A nanobody against a DnaA N-terminal domain, step by step

Let's begin with a phenylalanine. It sits on a helix of our target, a DnaA N-terminal domain-containing protein from Actinomycetota, and our starting nanobody leans on it from two different loops.

Here is the target: MELQEIRNRWNEVLDAVLEVDRVSWLSFFDARLAEFDGTVLTLDFSDARKLSSSHEFSQVRINQHQILTQAIYKVFNIEVRIAEQ

And here is the starting nanobody: EVQLVESGGGLVQPGGSLRLSCTTSTSSFGRMLLGWYRQAPGKQRELVASIAPLDLTVYADSMKGRFTISRDNARNTVFLEMNNLTTEDTAVYYCNAGVRGWNGDLESYWGQGTQVTVSS

Here is the predicted structure of the unmutated complex.
């Protein structure tokens, strides 16, 4: 499976995230899909919107990686790990 | 392409209220991350409020309690209700829409802006 195949159906992944948790949807909405090596999907938040909060999205995103990996499994039937760069 | 049209700006006295509207040209409205930003003279554009799917709202700390973002999905319109305005709220207010395209690209669209002037 190639990175572009994941990009082409990323809206389906985000829809699956939204069904579980709208905060997680917001946490991952601005991610760019930077790299996929067949096991690790690397997300890039360099261009993420700055949202007002006492909690940084990077900390919230780490706690929500499981929601994202389960959404990816639902769409693609593959198990991935999430990295952030 | 998404077109965003703002309206509702104008001149208002301190303590007054305004309601801004932003209408979009797309059927993807329910998936969008919608927001209001503002830019005062000599300052950088800053977030005022954002609304995500299922009406999750986020506000800049300085706007707490005075501004309310909302949307009408049937009319593809996002609103900003601004209350208890001060001269520090004088700025051009911009509507923004973030959406994921068919290939997963993050797309961002801006309106032309509407002027809000708070002055006695």
């Amino acid at each position: 499976m190639e990175l572009q195949e994941i990009r082409n159906r990323w809206n389906e992944v985000l829809d699956a995230v939204l069904e579980v948790d709208r905060v997680s949807w917001l946490s991952f909405f601005d991610a760019r899909l930077a790299e996929f090596d067949g096991t690790v999907l690397t997300l890039d938040f360099s261009d993420a919107r700055k949202l007002s909060s006492s909690h940084e999205f990077s900390q919230v995103r780490i706690n929500q990686h499981q929601i994202l990996t389960q959404a990816i499994y639902k769409v693609f039937n593959i198990e991935v790990r999430i990295a952030e760069q | 392409e998404v077109q965003l049209v703002e309206s509702g700006g104008g001149l208002v006295q301190p303590g007054g209220s305004l309601r801004l509207s932003c209408t979009t040209s797309t059927s993807s409205f329910g998936r969008m991350l919608l927001g209001w930003y503002r830019q005062a003279p000599g300052k950088q554009r800053e977030l005022v409020a954002s609304i995500a799917p299922l009406d999750l709202t986020v506000y800049a700390d300085s706007m707490k309690g005075r501004f309310t973002i909302s949307r009408d999905n049937a009319r593809n319109t996002v609103f900003l209700e601004m209350n208890n305005l001060t001269t520090e709220d004088t700025a051009v207010y911009y509507c923004n829409a973030g959406v994921r395209g068919w290939n997963g690209d993050l797309e961002s669209y801006w309106g032309q802006g509407t002027q809000v002037t708070v002055s006695s």

Numbering runs sequentially along each chain, with no antibody scheme. The structures are models, and each verdict on binding is a prediction from the modeled interface, never a measurement.

Our phenylalanine is the target's F29. Around it lie the hydrophobic W10, L14, L18, W25 and L26, with charged residues such as R7, D15, D30 and R49 nearby. The binder meets this mostly helical surface with its three loops, CDR1, CDR2 and CDR3. Every mutation is made in the binder, on the best design so far.

Step 1. We change A to D at position 97, in CDR3, where the alanine has no steady contact with the target. The variant's predicted affinity is far lower than the starting design's, and the model cannot place it with confidence. No lost contact explains this; perhaps a charge at the base of the loop disturbs its shape. We keep the alanine.

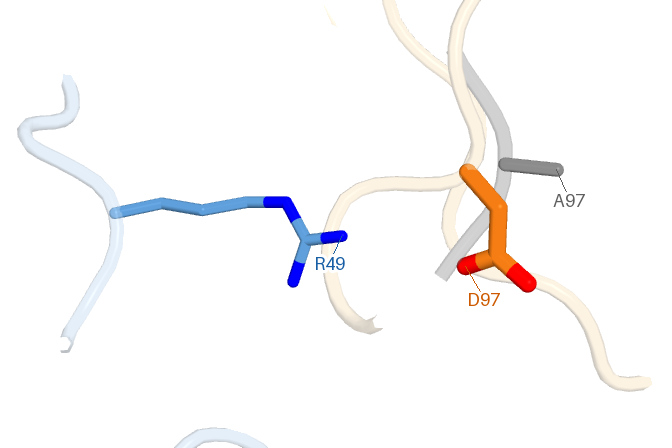
A to D at position 97, overlaid on the earlier pose near target R49, with the old side chain gray, the new one orange and target residues blue. Only one of the repeated predictions is pictured each time, with dashes for its possible hydrogen bonds; the text counts only contacts that most of the models share.

Step 2. Now we try L to Y at position 54 and L to A at position 106. In CDR2, L54 rests against the target's L18 and R22, and its backbone hydrogen-bonds to R22. In CDR3, L106 covers the target's F29 and D30. As for this pair, it is predicted to bind much more loosely. No reliable pose emerges. Tyrosine may crowd its spot, or alanine may leave F29 uncovered, and we carry neither forward.

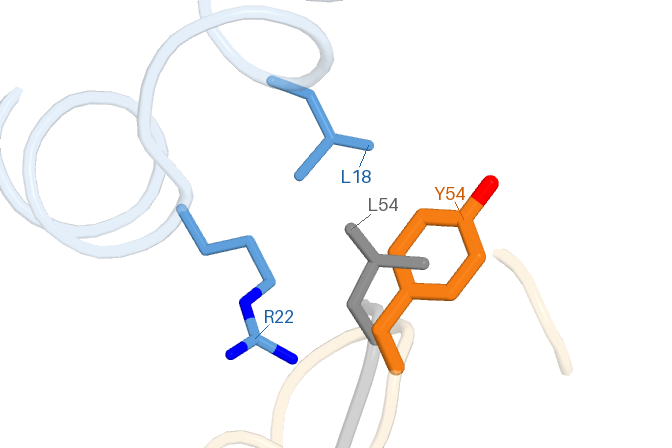
L to Y at position 54, beside target L18 and R22.

Step 3. Both mutations are in CDR2: A to Q at position 52, which touches the target's W25, and Y to H at position 59, which has no lasting contact. What they do to predicted binding is weaken it greatly, leaving the docking uncertain. There may be little room for a long polar side chain against W25, though the histidine could also matter. Both are dropped.

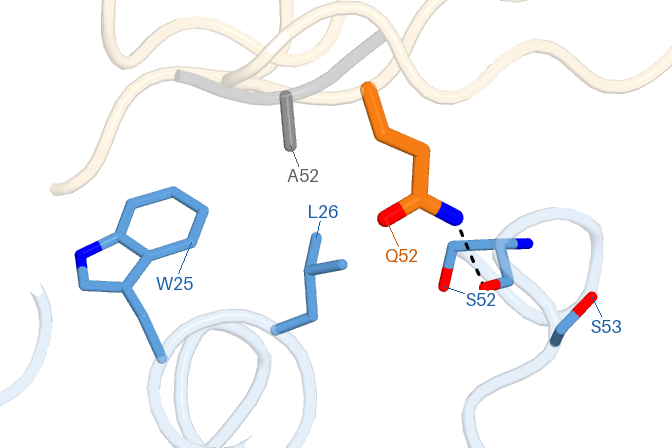
A to Q at position 52, with target W25, L26, S52 and S53.

Step 4. In CDR3 we make N to Q at position 96 and R to M at position 100. N96 hydrogen-bonds to the target's R49. R100 lies against the target's W10 and F29, and hydrogen-bonds to N11 and to the backbone of F29 and A31. Predicted affinity comes out far below that of the best design so far, with no dependable pose. Methionine has no hydrogen-bond donor in its side chain, and glutamine may overshoot R49; either could be responsible. We discard both.

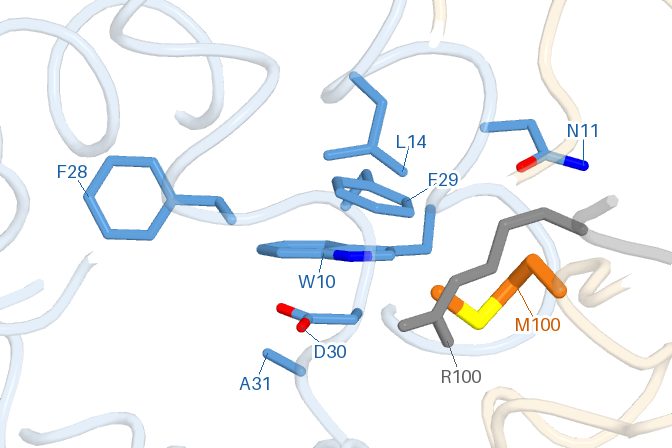
R to M at position 100, among target W10, N11, L14 and F28 to A31.

Step 5. Next come P to I at position 53 and R to I at position 100. The CDR2 proline nestles against the target's L18 and W25, and the arginine makes the contacts we just saw. This variant is expected to hold the target much more loosely, and the model finds no convincing arrangement. Losing proline may relax the loop, while a short, branched isoleucine may not reach as arginine does. Neither stays.

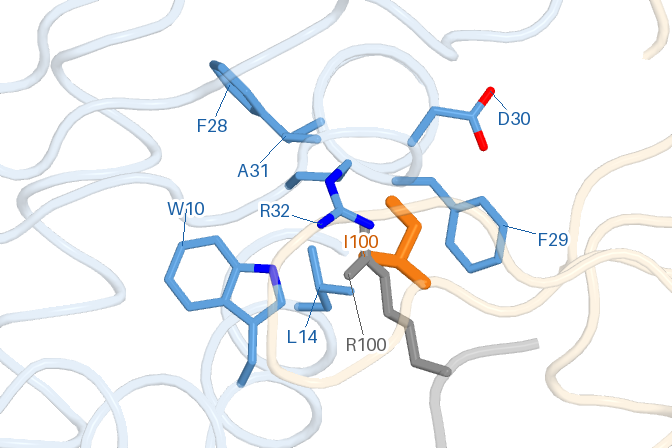
R to I at position 100, overlaid on the earlier pose near target W10, L14 and F28 to R32.

Step 6. We try L to F at position 56 and G to T at position 98. L56, in CDR2, sits on the target's R22, V23 and L26; G98, in CDR3, only grazes F29 and R49. The predicted effect is plainly weaker binding. F56 keeps the leucine's partners and T98 now meets F29, but the binder's L33 loses W25 and its R100 loses F29. The added bulk may be nudging those neighbors away, so we move on without it.

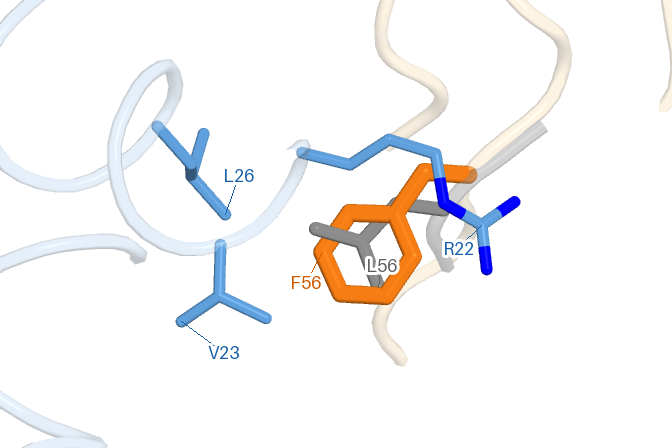
L to F at position 56, against target R22, V23 and L26.

Step 7. Here we change W to S at position 102, where the CDR3 tryptophan just brushes the target's N8. The modeled affinity is clearly higher. Serine only skims R7 and N8, so the contacts don't explain the gain. Possibly a small polar residue suits this polar edge better than a large ring with little to lie on. S102 joins the best design so far.

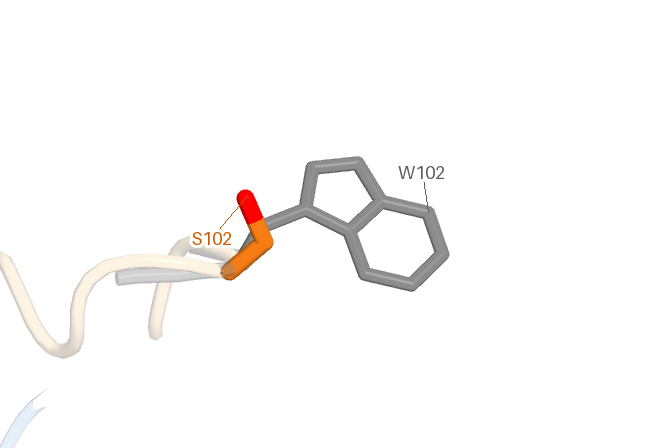
W to S at position 102, with no target residue close enough to be drawn.

Step 8. We combine L to G at position 54 with R to Y at position 100. In the current model, L54 touches the target's L18 and bonds through its backbone to R22, while R100 lies against W10, L14 and F29 with its earlier hydrogen bonds. This pair is predicted to bind distinctly more tightly. Glycine gives up L18 but keeps the backbone bond, and tyrosine retains all of arginine's partners, plausibly fitting that hydrophobic pocket better. Elsewhere, the binder's R31 reaches N11 and its D105 forms a salt bridge with R7, while its G104 loses a backbone bond to R7 and its L106 leaves D30. We cannot divide the credit, and both mutations go forward.

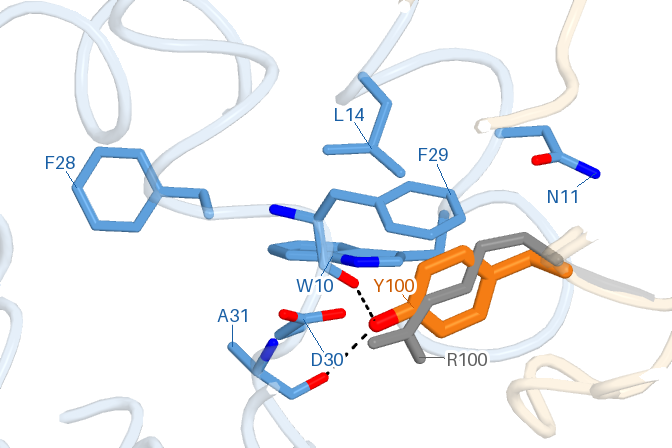
R to Y at position 100, among target W10, N11, L14 and F28 to A31.

Step 9. Now it is P to T at position 53, which rests on the target's L18 and W25, and G to A at position 98, still only grazing F29 and R49. Together they sharply weaken predicted binding, and no pose can be trusted. The proline has again been replaced, which suggests that its rigid ring matters, though again it is not changed alone. We keep neither.

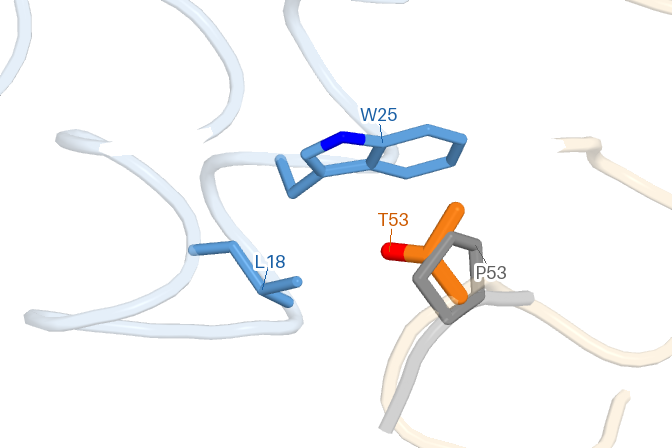
P to T at position 53, overlaid on the earlier pose beside target L18 and W25.

Step 10. We make P to S at position 53 and G to W at position 54, replacing the contact with the target's L18 and W25 and the residue whose backbone bonds to R22. Computed affinity is far lower, and the binder's placement is unresolved. Trading a rigid ring and a glycine for a small polar residue and a very large one probably reshapes this turn. Both are set aside.

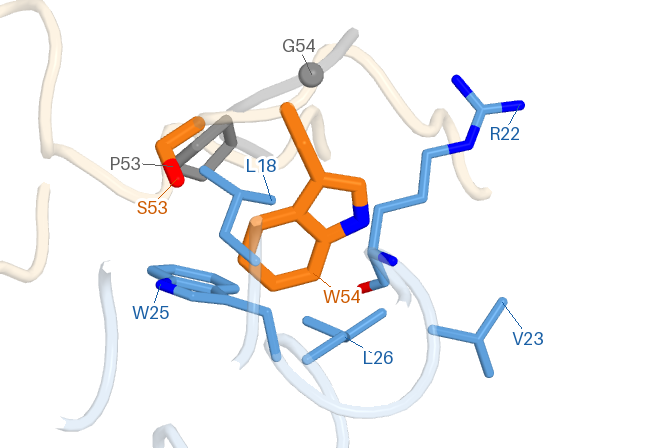
G to W at position 54 and P to S at position 53, overlaid on the earlier pose near target L18, R22, V23, W25 and L26.

Step 11. In CDR3 we try V to Q at position 99, which scarcely meets the target's F29, and N to T at position 103, whose backbone hydrogen-bonds to Q4. For this variant, the prediction is much looser binding. Both new residues keep those contacts, but the binder's D105 loses its salt bridge to R7. That alone seems too little to explain the drop, and we stay where we were.

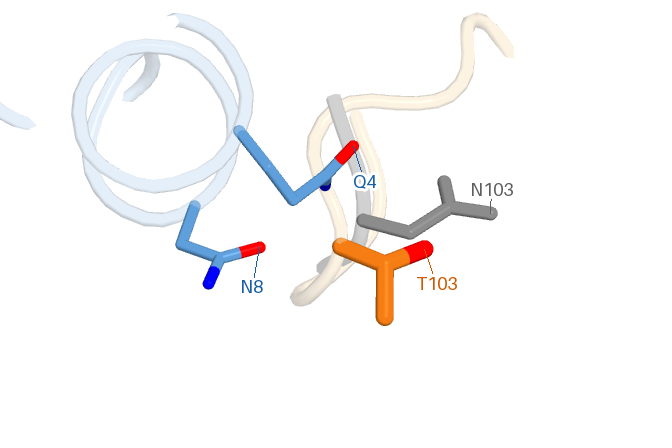
N to T at position 103, near target Q4 and N8.

Step 12. Next we make V to F at position 99 and G to H at position 101, which lightly touch the target's F29 and N11, respectively. What this does in the model is weaken binding severely. The rings gain no real contact, although the binder's L106 returns to D30. The contacts leave this unexplained; bulk on both sides of the binder's Y100 might strain the loop. Neither is kept.

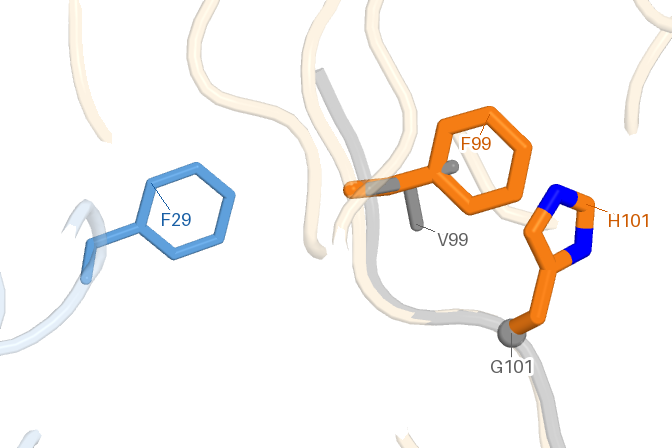
V to F at position 99 and G to H at position 101, with target F29.

Step 13. We change L to Y at position 33 and G to D at position 104. L33, in CDR1, sits among the target's W25, L26, F29 and R49, while G104 hardly reaches R7. The expected affinity falls a long way, with no credible pose. Tyrosine may be too large for that enclosed spot, or CDR3 may need glycine's flexibility. We drop both.

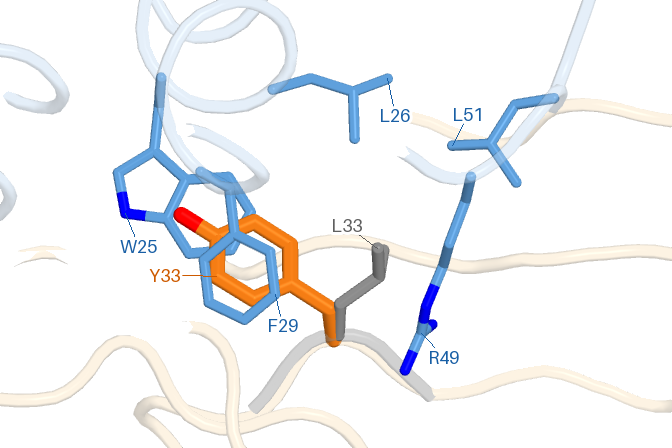
L to Y at position 33, overlaid on the earlier pose among target W25, L26, F29, R49 and L51.

Step 14. Now we take G to E at position 98 and D to E at position 105. The glycine is only just in touch with the target's F29 and R49, and the aspartate has its salt bridge to R7. This pair is predicted to bind clearly more tightly. E98 lies along F29 and forms a salt bridge with R49, despite the like charge of the target's D30 close by; E105 has no steady partner. Glutamate's reach and charge, which threonine and alanine lack, may be what helps at 98, but no variant isolates it. Both go forward.

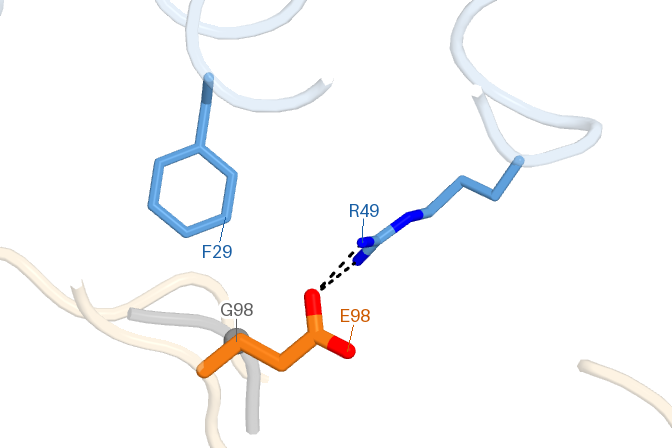
G to E at position 98, beside target F29 and R49.

Step 15. We try L to Y at position 56, where leucine rests on the target's R22, V23 and L26. What this does to predicted binding is leave it about as it is. Tyrosine meets the same residues, while the binder's L33 loses R49. The patch seems to accept a ring without rewarding it, so leucine stays.

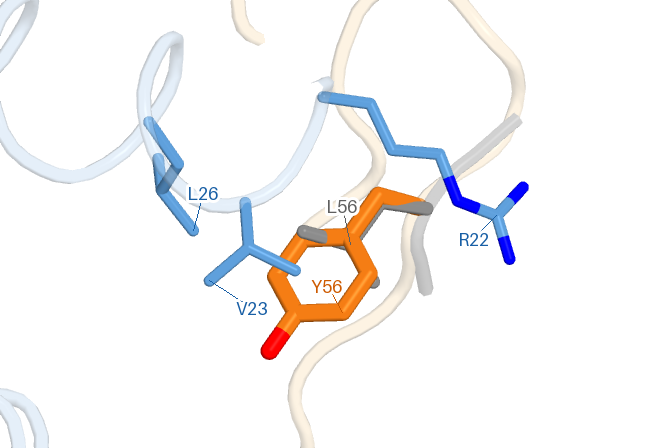
L to Y at position 56, against target R22, V23 and L26.

Step 16. Here we make G to D at position 54, whose backbone bonds to the target's R22, and G to A at position 104, at the fringe of R7. Modeled affinity is far below that of the best design so far, and the pose is uncertain. Either glycine may allow a bend that these replacements resist. Both glycines remain.

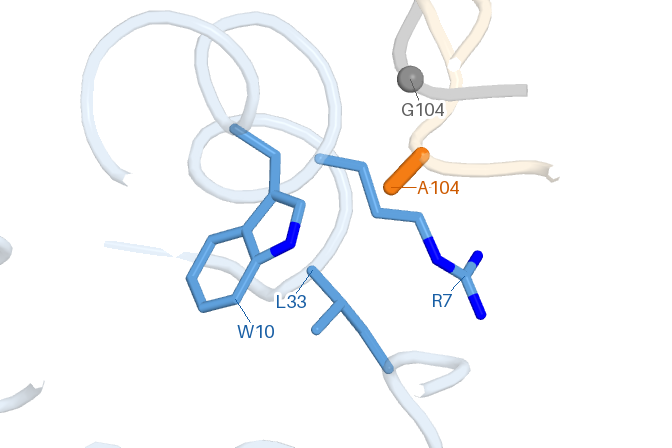
G to A at position 104, near the target's R7, W10 and L33.

Step 17. We revisit L to Y at position 56, on the target's R22, V23 and L26, and add N to Q at position 103, whose backbone bonds to Q4. This variant is predicted to bind much like the best design so far. Those contacts persist, and the binder's L33 again loses R49. Since tyrosine alone made little difference, glutamine appears neutral too, as suits a contact made through the backbone. We adopt neither.

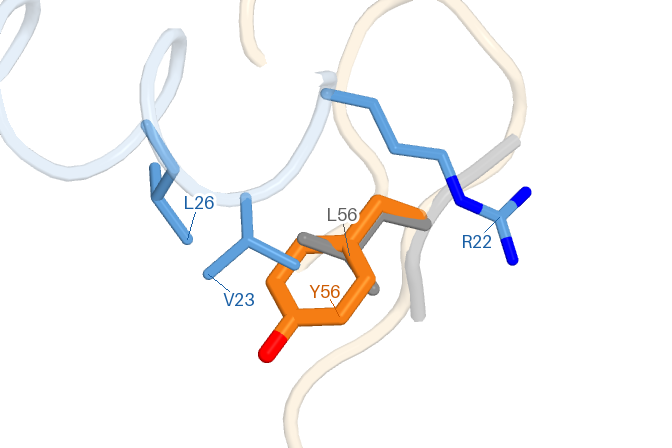
L to Y at position 56, with target R22, V23 and L26.

Step 18. We change Y to K at position 100. The tyrosine lies against the target's W10, L14 and F29, and hydrogen-bonds to N11, to the backbone of F29 and A31, and now to R32. The effect on predicted binding is a plain weakening. Lysine keeps F29 and the bonds to N11 and the target backbone, but loses W10, L14 and R32, and the binder's N103 lets go of Q4. A slender chain probably fills this pocket less well than a flat ring. Tyrosine stays.

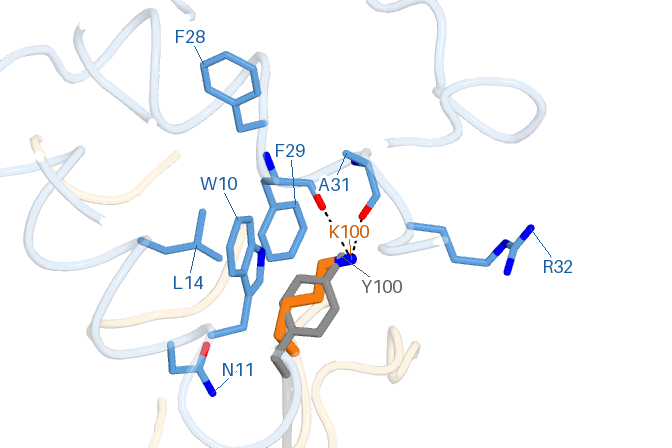
Y to K at position 100, among target W10, N11, L14, F28, F29, A31 and R32.

The best design overall comes from step 14, carrying G54, E98, Y100, S102 and E105. It has a confidently modeled interface and is predicted to bind far better than the start.

Here is its sequence: EVQLVESGGGLVQPGGSLRLSCTTSTSSFGRMLLGWYRQAPGKQRELVASIAPGDLTVYADSMKGRFTISRDNARNTVFLEMNNLTTEDTAVYYCNAEVYGSNGELESYWGQGTQVTVSS

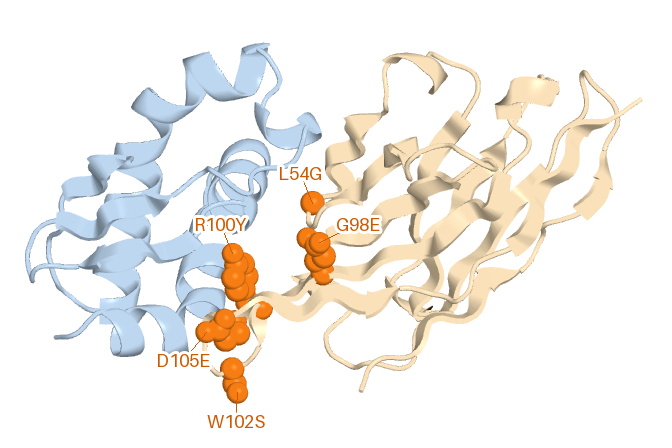
The whole final complex, with the target pale blue, the binder pale orange and side chains that differ from the start as orange spheres.

So what does this target want? The predictions favor surrounding its F29 with the binder's L33, E98, Y100 and L106. Position 100 has the most direct evidence: it seems to want a flat side chain that can hydrogen-bond and reach W10 and L14, and tyrosine is preferred to lysine. At 98, the favored design has a long acid reaching the target's R49, while the binder's R31 pairs with D15 throughout.

Over the target's L18, W25 and L26, the predictions favor compact hydrophobic residues: the binder's L33, A52, P53 and L56, with tyrosine tolerated at 56. Positions 54 and 103 bond to R22 and Q4 through their backbones, with glycine favored at 54 and asparagine or glutamine acceptable at 103. At 102, small and polar is preferred to tryptophan.

They argue against a negative charge at 97 and, more tentatively because these mutations came in pairs, against replacing P53, V99, G101 or G104, enlarging 33 or 52, putting a ring or an acid at 54, or using a purely hydrophobic chain at 100.